# A helical minibinder against a HIRAN domain

The site on this HIRAN domain-containing protein from Erysipelotrichaceae poses a problem of mixed chemistry. Its strands expose aromatic and aliphatic side chains, while the neighbouring loops combine hydrophobic residues with polar side chains and backbone groups. A binder has to cover the nonpolar surface and compensate any polar group that it takes out of water.

Target sequence: MYITISGMGHYLGMDVFRLGQILFLEKEESNQHDVEAIKVCMEGGAQIGYVANSTYTRAIGTYSAGYIYRDFERTAKAKVAFITHDMVIAELLVETKAQ

Starting design, an 85-residue minibinder: PTRKENLILNIEAFIEVVREEGTLDKTVRTNMAVLGFVVRYDFPNMFHEEARELKKLREDFANGKATKQDVINFLKDFIEEIKAA

The predicted pose of the binder on its target:
Amino acid sequence: MYITISGMGHYLGMDVFRLGQILFLEKEESNQHDVEAIKVCMEGGAQIGYVANSTYTRAIGTYSAGYIYRDFERTAKAKVAFITHDMVIAELLVETKAQ
Amino acid sequence: PTRKENLILNIEAFIEVVREEGTLDKTVRTNMAVLGFVVRYDFPNMFHEEARELKKLREDFANGKATKQDVINFLKDFIEEIKAA
């Protein structure tokens, strides 16, 4: 399952991302205006973006923040797979649910 | 990195995904679709032939008519086309 990371211009920009990098996803519990907000952080905790939640900011074939929101409790990891000039596309690293 | 350099790095990383033991065919197909998007997004006026070949190869791979090695060979050839452009 693949996601788009966006909003980098509000943080550290595109230059902090590397292919194969592990990103740390964290639900933004305090965001009353976007109940599906998922922050993207680098190792060490600095925020570097958000998981995209609109078709306007999301690469075709990736899943929105709202779509993946219920696939983890509070935190998750993703691995950077593709980098464009202003988007990062990552593979969501979620363990298969045991039923 | 420039857009060309990023695209080459993206494709090199994809080749390594295909080579990894246990990589699912679905993962390969998804990466082929995302690569198609990345090429159109960062290079809307270039690589049209390669984009068409990639789409056909993805269909052939999904139908069992192409192998993981065929995907790797296409990706290596695509890198050379990008370097020459």

All structures and outcomes here come from structure prediction, and none rests on a binding measurement.

In the starting model, the binder's second helix runs from the target's strand residues Tyr2, Phe82 and Ile89 to its loops at Ala59–Ile60 and Thr84–Met87. From the first helix, binder Arg3 lies against target His85, and binder Asn10 hydrogen-bonds to the backbone of target Ile83. Each round mutates the working design, meaning the best so far, and is judged against it. Mutations always refer to the binder.

1. Phe37Ser is disfavored by the calculation. The phenylalanine, on the second helix, rests against target Ala59, Ile60 and Met87, a hydrophobic patch where two loops meet. Serine is small and polar and probably leaves that patch uncovered. The variant cannot be placed reliably on the target, so this reading rests on the original contacts.

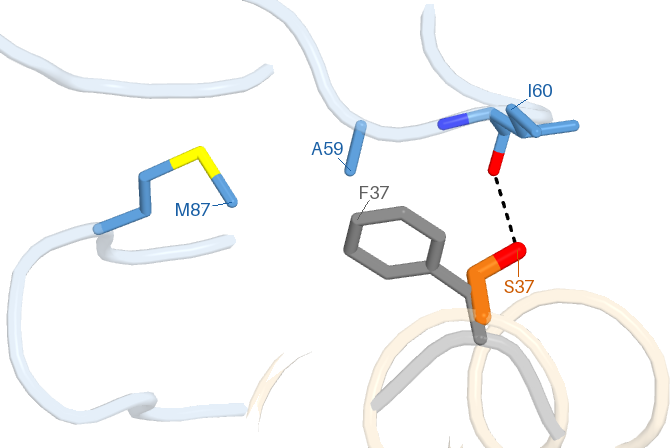
Phe37Ser beside target Ala59, Ile60 and Met87, with the old side chain in gray, the new one in orange and target residues in blue. In every panel, a dashed line is a polar contact in that particular model; the text goes by what most predictions agree on, which may be fewer bonds.

2. Phe37Gln also lowers predicted affinity, again without a dependable binding geometry. Glutamine reaches farther than serine, but it ends in an amide that is costly to dehydrate against the target's alanine, isoleucine and methionine side chains. Length alone does not seem to replace the ring, and binder Phe37 stays.

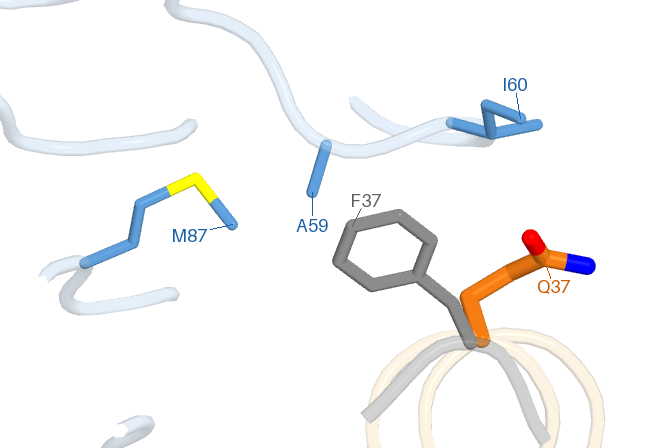
Phe37Gln with target Ala59, Ile60 and Met87.

3. Asn31Ile underperforms in silico. This second-helix asparagine lies against target Tyr2 and Phe82 and hydrogen-bonds to the tyrosine. Isoleucine might suit such aromatic neighbours, but its side chain cannot make that bond. The missing polar group is a plausible cause, although the mutant complex is too uncertain to show it.

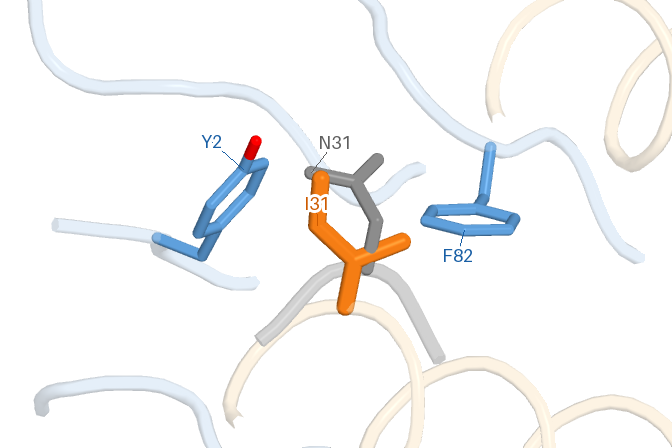
Asn31Ile next to target Tyr2 and Phe82.

4. With Phe14Ile, the modelled interface deteriorates. The first-helix phenylalanine only grazes target Phe82, and isoleucine actually makes fuller contact with it. However, binder Asn31 and Leu35 both lose their packing against the same ring. The local gain apparently comes at the expense of the second helix's fit, and the mutation is set aside.

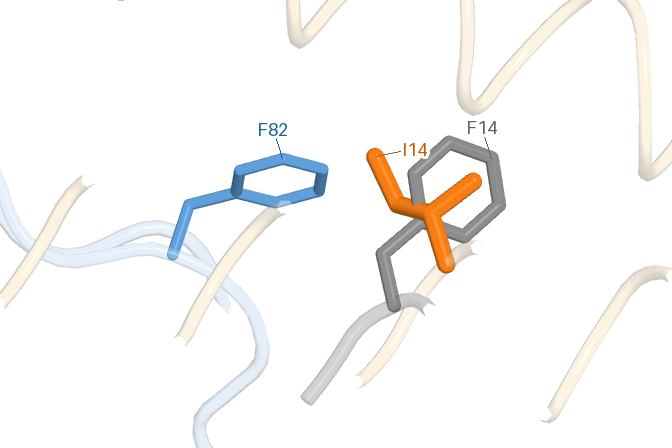
Phe14Ile beside target Phe82.

5. Val38Phe is strongly disfavored. The valine sits on the second helix in the middle of the interface, against target Phe82 and Thr84. No credible complex emerges with phenylalanine. The likely difficulty is steric, since a large ring in a space suited to valine would hold the helix away from the target.

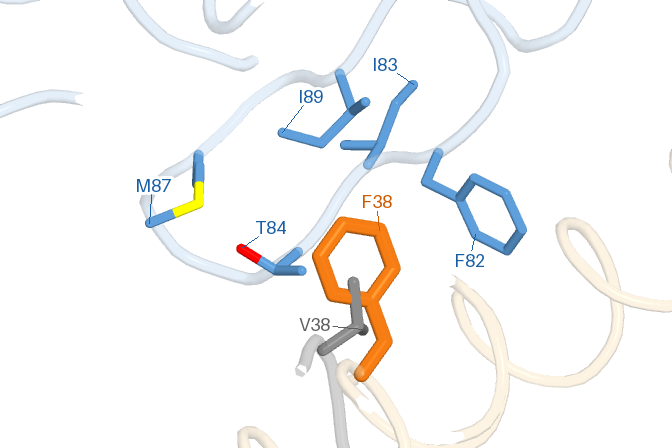
Val38Phe among target Phe82, Ile83, Thr84, Met87 and Ile89.

6. Phe37Arg makes predicted affinity fall sharply. Arginine has plenty of bulk, but it brings a charge to the position that faces target Ala59, Ile60 and Met87, none of which can neutralize it. The model finds no settled arrangement, consistent with a high cost for burying a guanidinium group there.

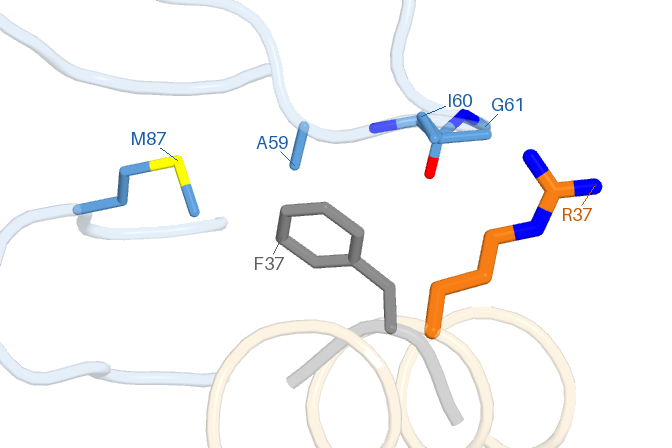
Phe37Arg with target Ala59, Ile60, Gly61 and Met87.

7. Phe37Val is expected to reduce affinity greatly, and it leaves the binder's placement unresolved. Valine is nonpolar, but it is probably too short to span target Ala59, Ile60 and Met87 as the ring does, and its β-branch is less comfortable in a helix. It fares worse than serine or glutamine, so hydrophobicity alone cannot explain this position's preferences.

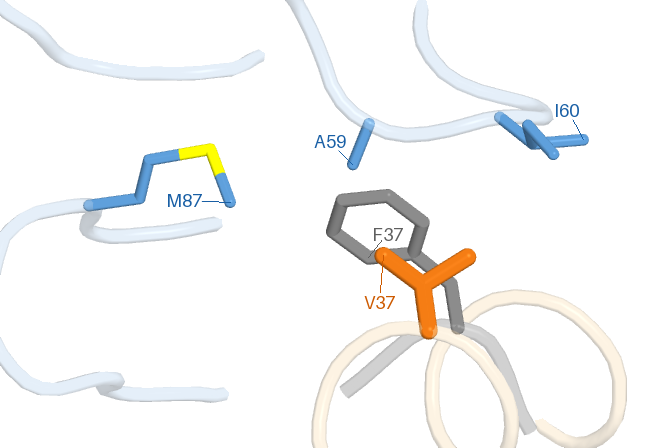
Phe37Val facing target Ala59, Ile60 and Met87.

8. Tyr41Glu underperforms by a wide margin in silico. The tyrosine, late in the second helix, lies along target Thr84, His85, Asp86 and Met87 and hydrogen-bonds to Asp86. Glutamate yields no trustworthy structure of the complex. It presumably gives up the broad ring contact while bringing a negative charge toward the target's aspartate.

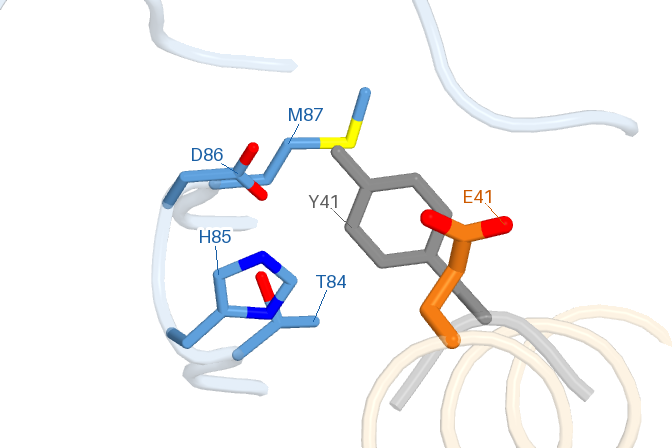
Tyr41Glu along target Thr84, His85, Asp86 and Met87.

9. Phe37Leu + Asp42Leu causes a large drop in predicted affinity, with no well-defined docking. Binder Asp42, on the second helix, contacts target Thr84 and His85 and hydrogen-bonds to both the backbone and side chain of the histidine. Leucine cannot reproduce those bonds, and the other mutation removes the ring from the hydrophobic loop patch. Either or both could be responsible.

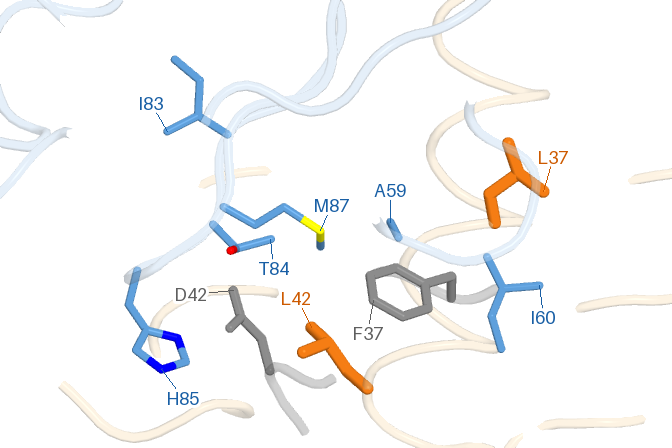
Phe37Leu + Asp42Leu with target Ala59, Ile60, Ile83, Thr84, His85 and Met87.

10. Asp42Ile is heavily disfavored by the calculation. Here binder Phe37 is intact, yet the complex again becomes uncertain. The simplest inference is that the carboxylate's hydrogen bonds to target His85 help locate this end of the helix, which a hydrocarbon side chain cannot do. The working design is still the starting sequence.

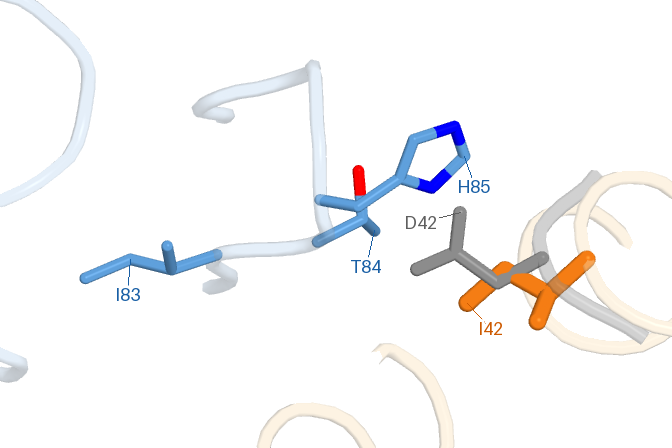
Asp42Ile near target Ile83, Thr84 and His85.

11. With Thr30Lys, predicted affinity rises. The threonine, early in the second helix, contacts target Tyr2. Lysine preserves that contact and adds a hydrogen bond to the backbone of target Gly61, while binder Phe37 picks up target Ile89. A long aliphatic stem with a donor at its tip appears well suited to passing the tyrosine and reaching the loop. Lys30 enters the working design.

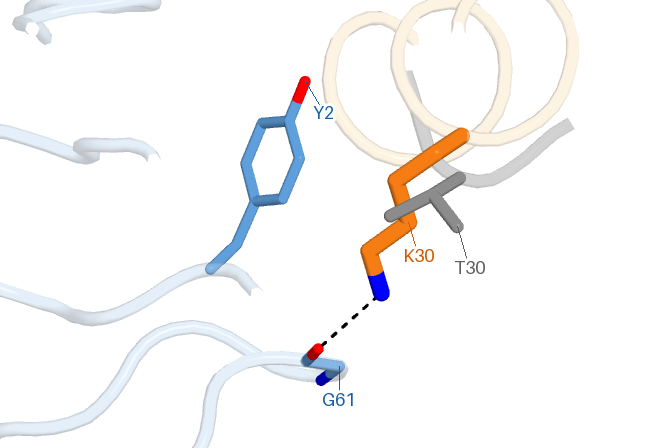
Thr30Lys with target Tyr2 and Gly61.

12. Asn6Gln is strongly favored by the calculation. The first-helix asparagine only brushes target Ile83 and Thr84, whereas glutamine settles against Ile83. The extra methylene probably closes a gap while preserving the amide chemistry. No new hydrogen bond appears, and this modest change in contacts does not fully explain so large an effect. Gln6 is carried forward with Lys30.

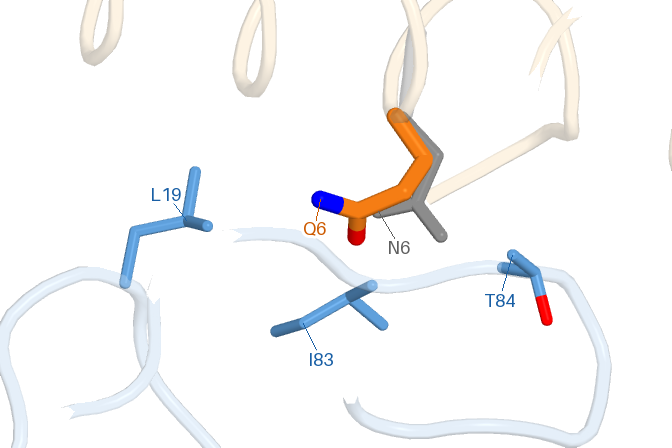
Asn6Gln near target Leu19, Ile83 and Thr84.

13. Leu9Phe + Val34Arg makes the modelled interface deteriorate severely, to the point that its new contacts cannot be trusted. Binder Leu9, on the first helix, has only a glancing contact with target Leu19, while binder Val34, on the second, sits on target Phe82 and Ile89. Forcing a long, charged arginine onto that hydrophobic surface is the more obvious suspect, but neither mutation is tested alone. Both are dropped.

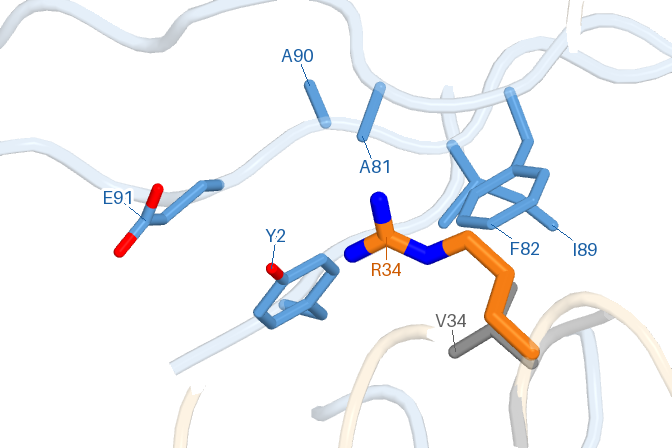
Val34Arg, with the variant superimposed on the earlier design's pose, among target Tyr2, Ala81, Phe82, Ile89, Ala90 and Glu91.

14. Asn31Arg + Val34Ile outperforms the working design in silico. Arginine retains the asparagine's hydrogen bond to target Tyr2 and its contact with Phe82, lies against target Tyr2 and Ala81, and forms a salt bridge with target Glu91. Isoleucine keeps the valine's hold on target Phe82 and Ile89 and extends to Tyr2. Elsewhere, binder Lys30 gains packing against target Gly61, and binder Asp42 loses packing against target His85 but keeps its hydrogen bonds. Charge pairing and fuller nonpolar coverage may both contribute, and the mutations are retained together.

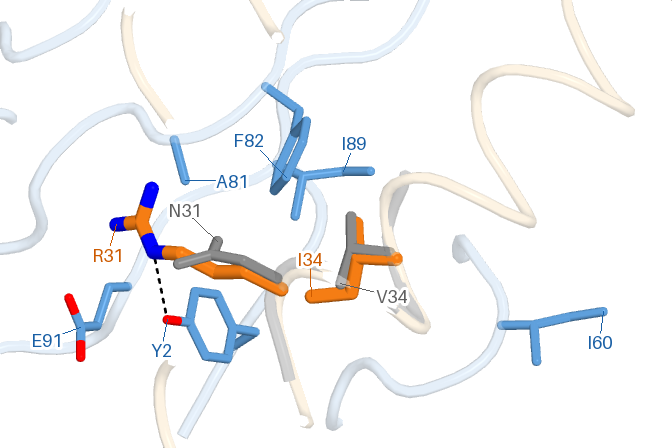
Asn31Arg + Val34Ile with target Tyr2, Ile60, Ala81, Phe82, Ile89 and Glu91.

15. Asn10Arg + Asp42Tyr is expected to reduce affinity substantially. Binder Asn10 touches target Phe82 and bonds to the backbone of target Ile83, much as binder Asp42 bonds to the backbone of target His85. Such bonds demand close spacing, which these much larger replacements probably upset. With no reliable model of the complex, the blame cannot be divided, and the working design is unchanged.

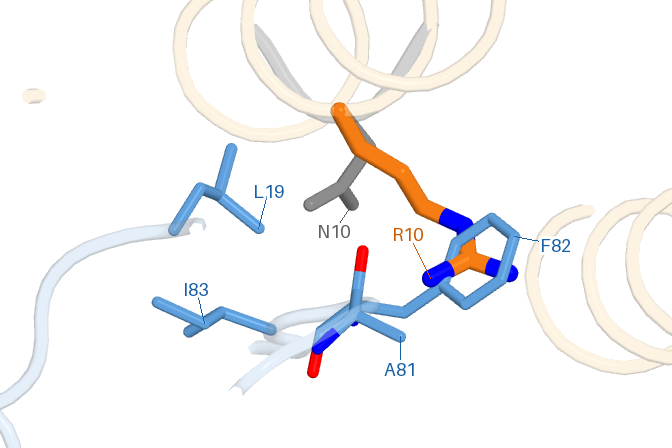
Asn10Arg, with the variant superimposed on the earlier design's pose, near target Leu19, Ala81, Phe82 and Ile83.

16. With Arg31Ile + Ile34Val, predicted affinity falls steeply. Binder Ile31 still contacts target Tyr2 and Phe82, but the hydrogen bond to Tyr2, the salt bridge to target Glu91 and the contact with target Ala81 are gone. Binder Val34 no longer reaches the tyrosine, and binder Lys30 loses its packing against target Gly61. Both mutations may matter, although round 3 separately suggests that isoleucine suits position 31 poorly. Neither is kept.

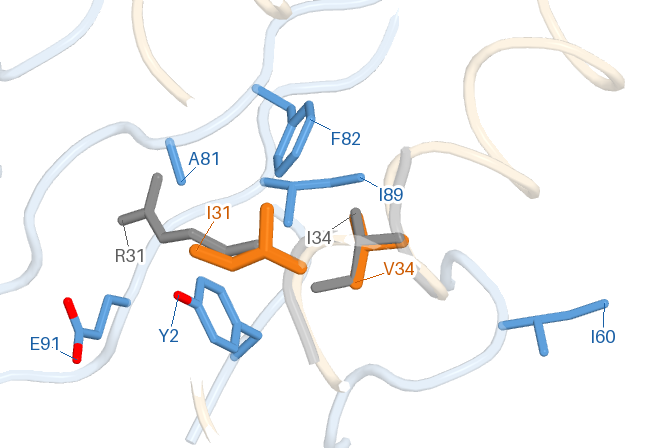
Arg31Ile + Ile34Val with target Tyr2, Ile60, Ala81, Phe82, Ile89 and Glu91.

The best design overall is the one from round 14, carrying Asn6Gln + Thr30Lys + Asn31Arg + Val34Ile. It far outperforms the start in silico, and its interface is predicted with confidence.

Final sequence: PTRKEQLILNIEAFIEVVREEGTLDKTVRKRMAILGFVVRYDFPNMFHEEARELKKLREDFANGKATKQDVINFLKDFIEEIKAA

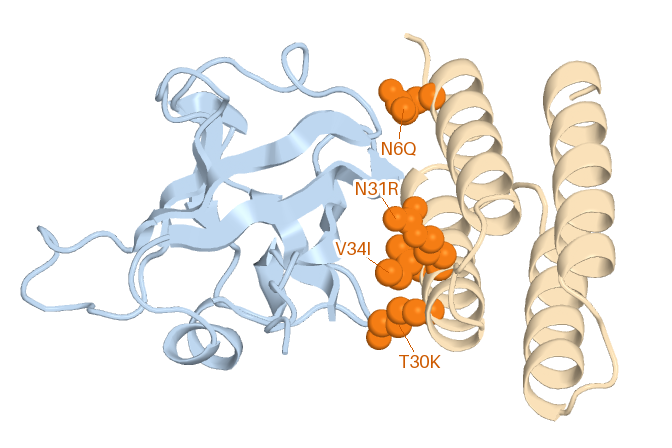
The whole final complex, with the target in pale blue, the binder in pale orange and the side chains that differ from the start as orange spheres.

Against this target, the predictions favor a helix with a closely fitted hydrophobic centre. Binder Ile34, Leu35 and Val38 cover target Phe82 with aliphatic side chains, and phenylalanine at binder position 37 suits the target's Ala59, Ile60 and Met87 better than any replacement tried. Binder Tyr41 supplies both a ring to lie along the target's Thr84–Met87 loop and a hydrogen bond to its Asp86.

Around that centre, the predictions favor polar side chains of matching reach. Short ones serve at binder Asn10 and Asp42, which bond to target Ile83 and His85 respectively. Longer ones serve at binder Gln6, against target Ile83, and at binder Lys30, which reaches the backbone of target Gly61. Binder Arg31, favored in combination with Ile34, engages target Tyr2 and Glu91.

The calculations argue against small, polar or charged residues at binder position 37, a bulky ring at 38, an acid at 41, and isoleucine at 14, 31 or 42. Arginine at 10 or 34 is also suspect, though each appears only alongside another mutation. In these models, a larger side chain tends to help when it reaches a new partner while preserving the packing and hydrogen bonds already in place.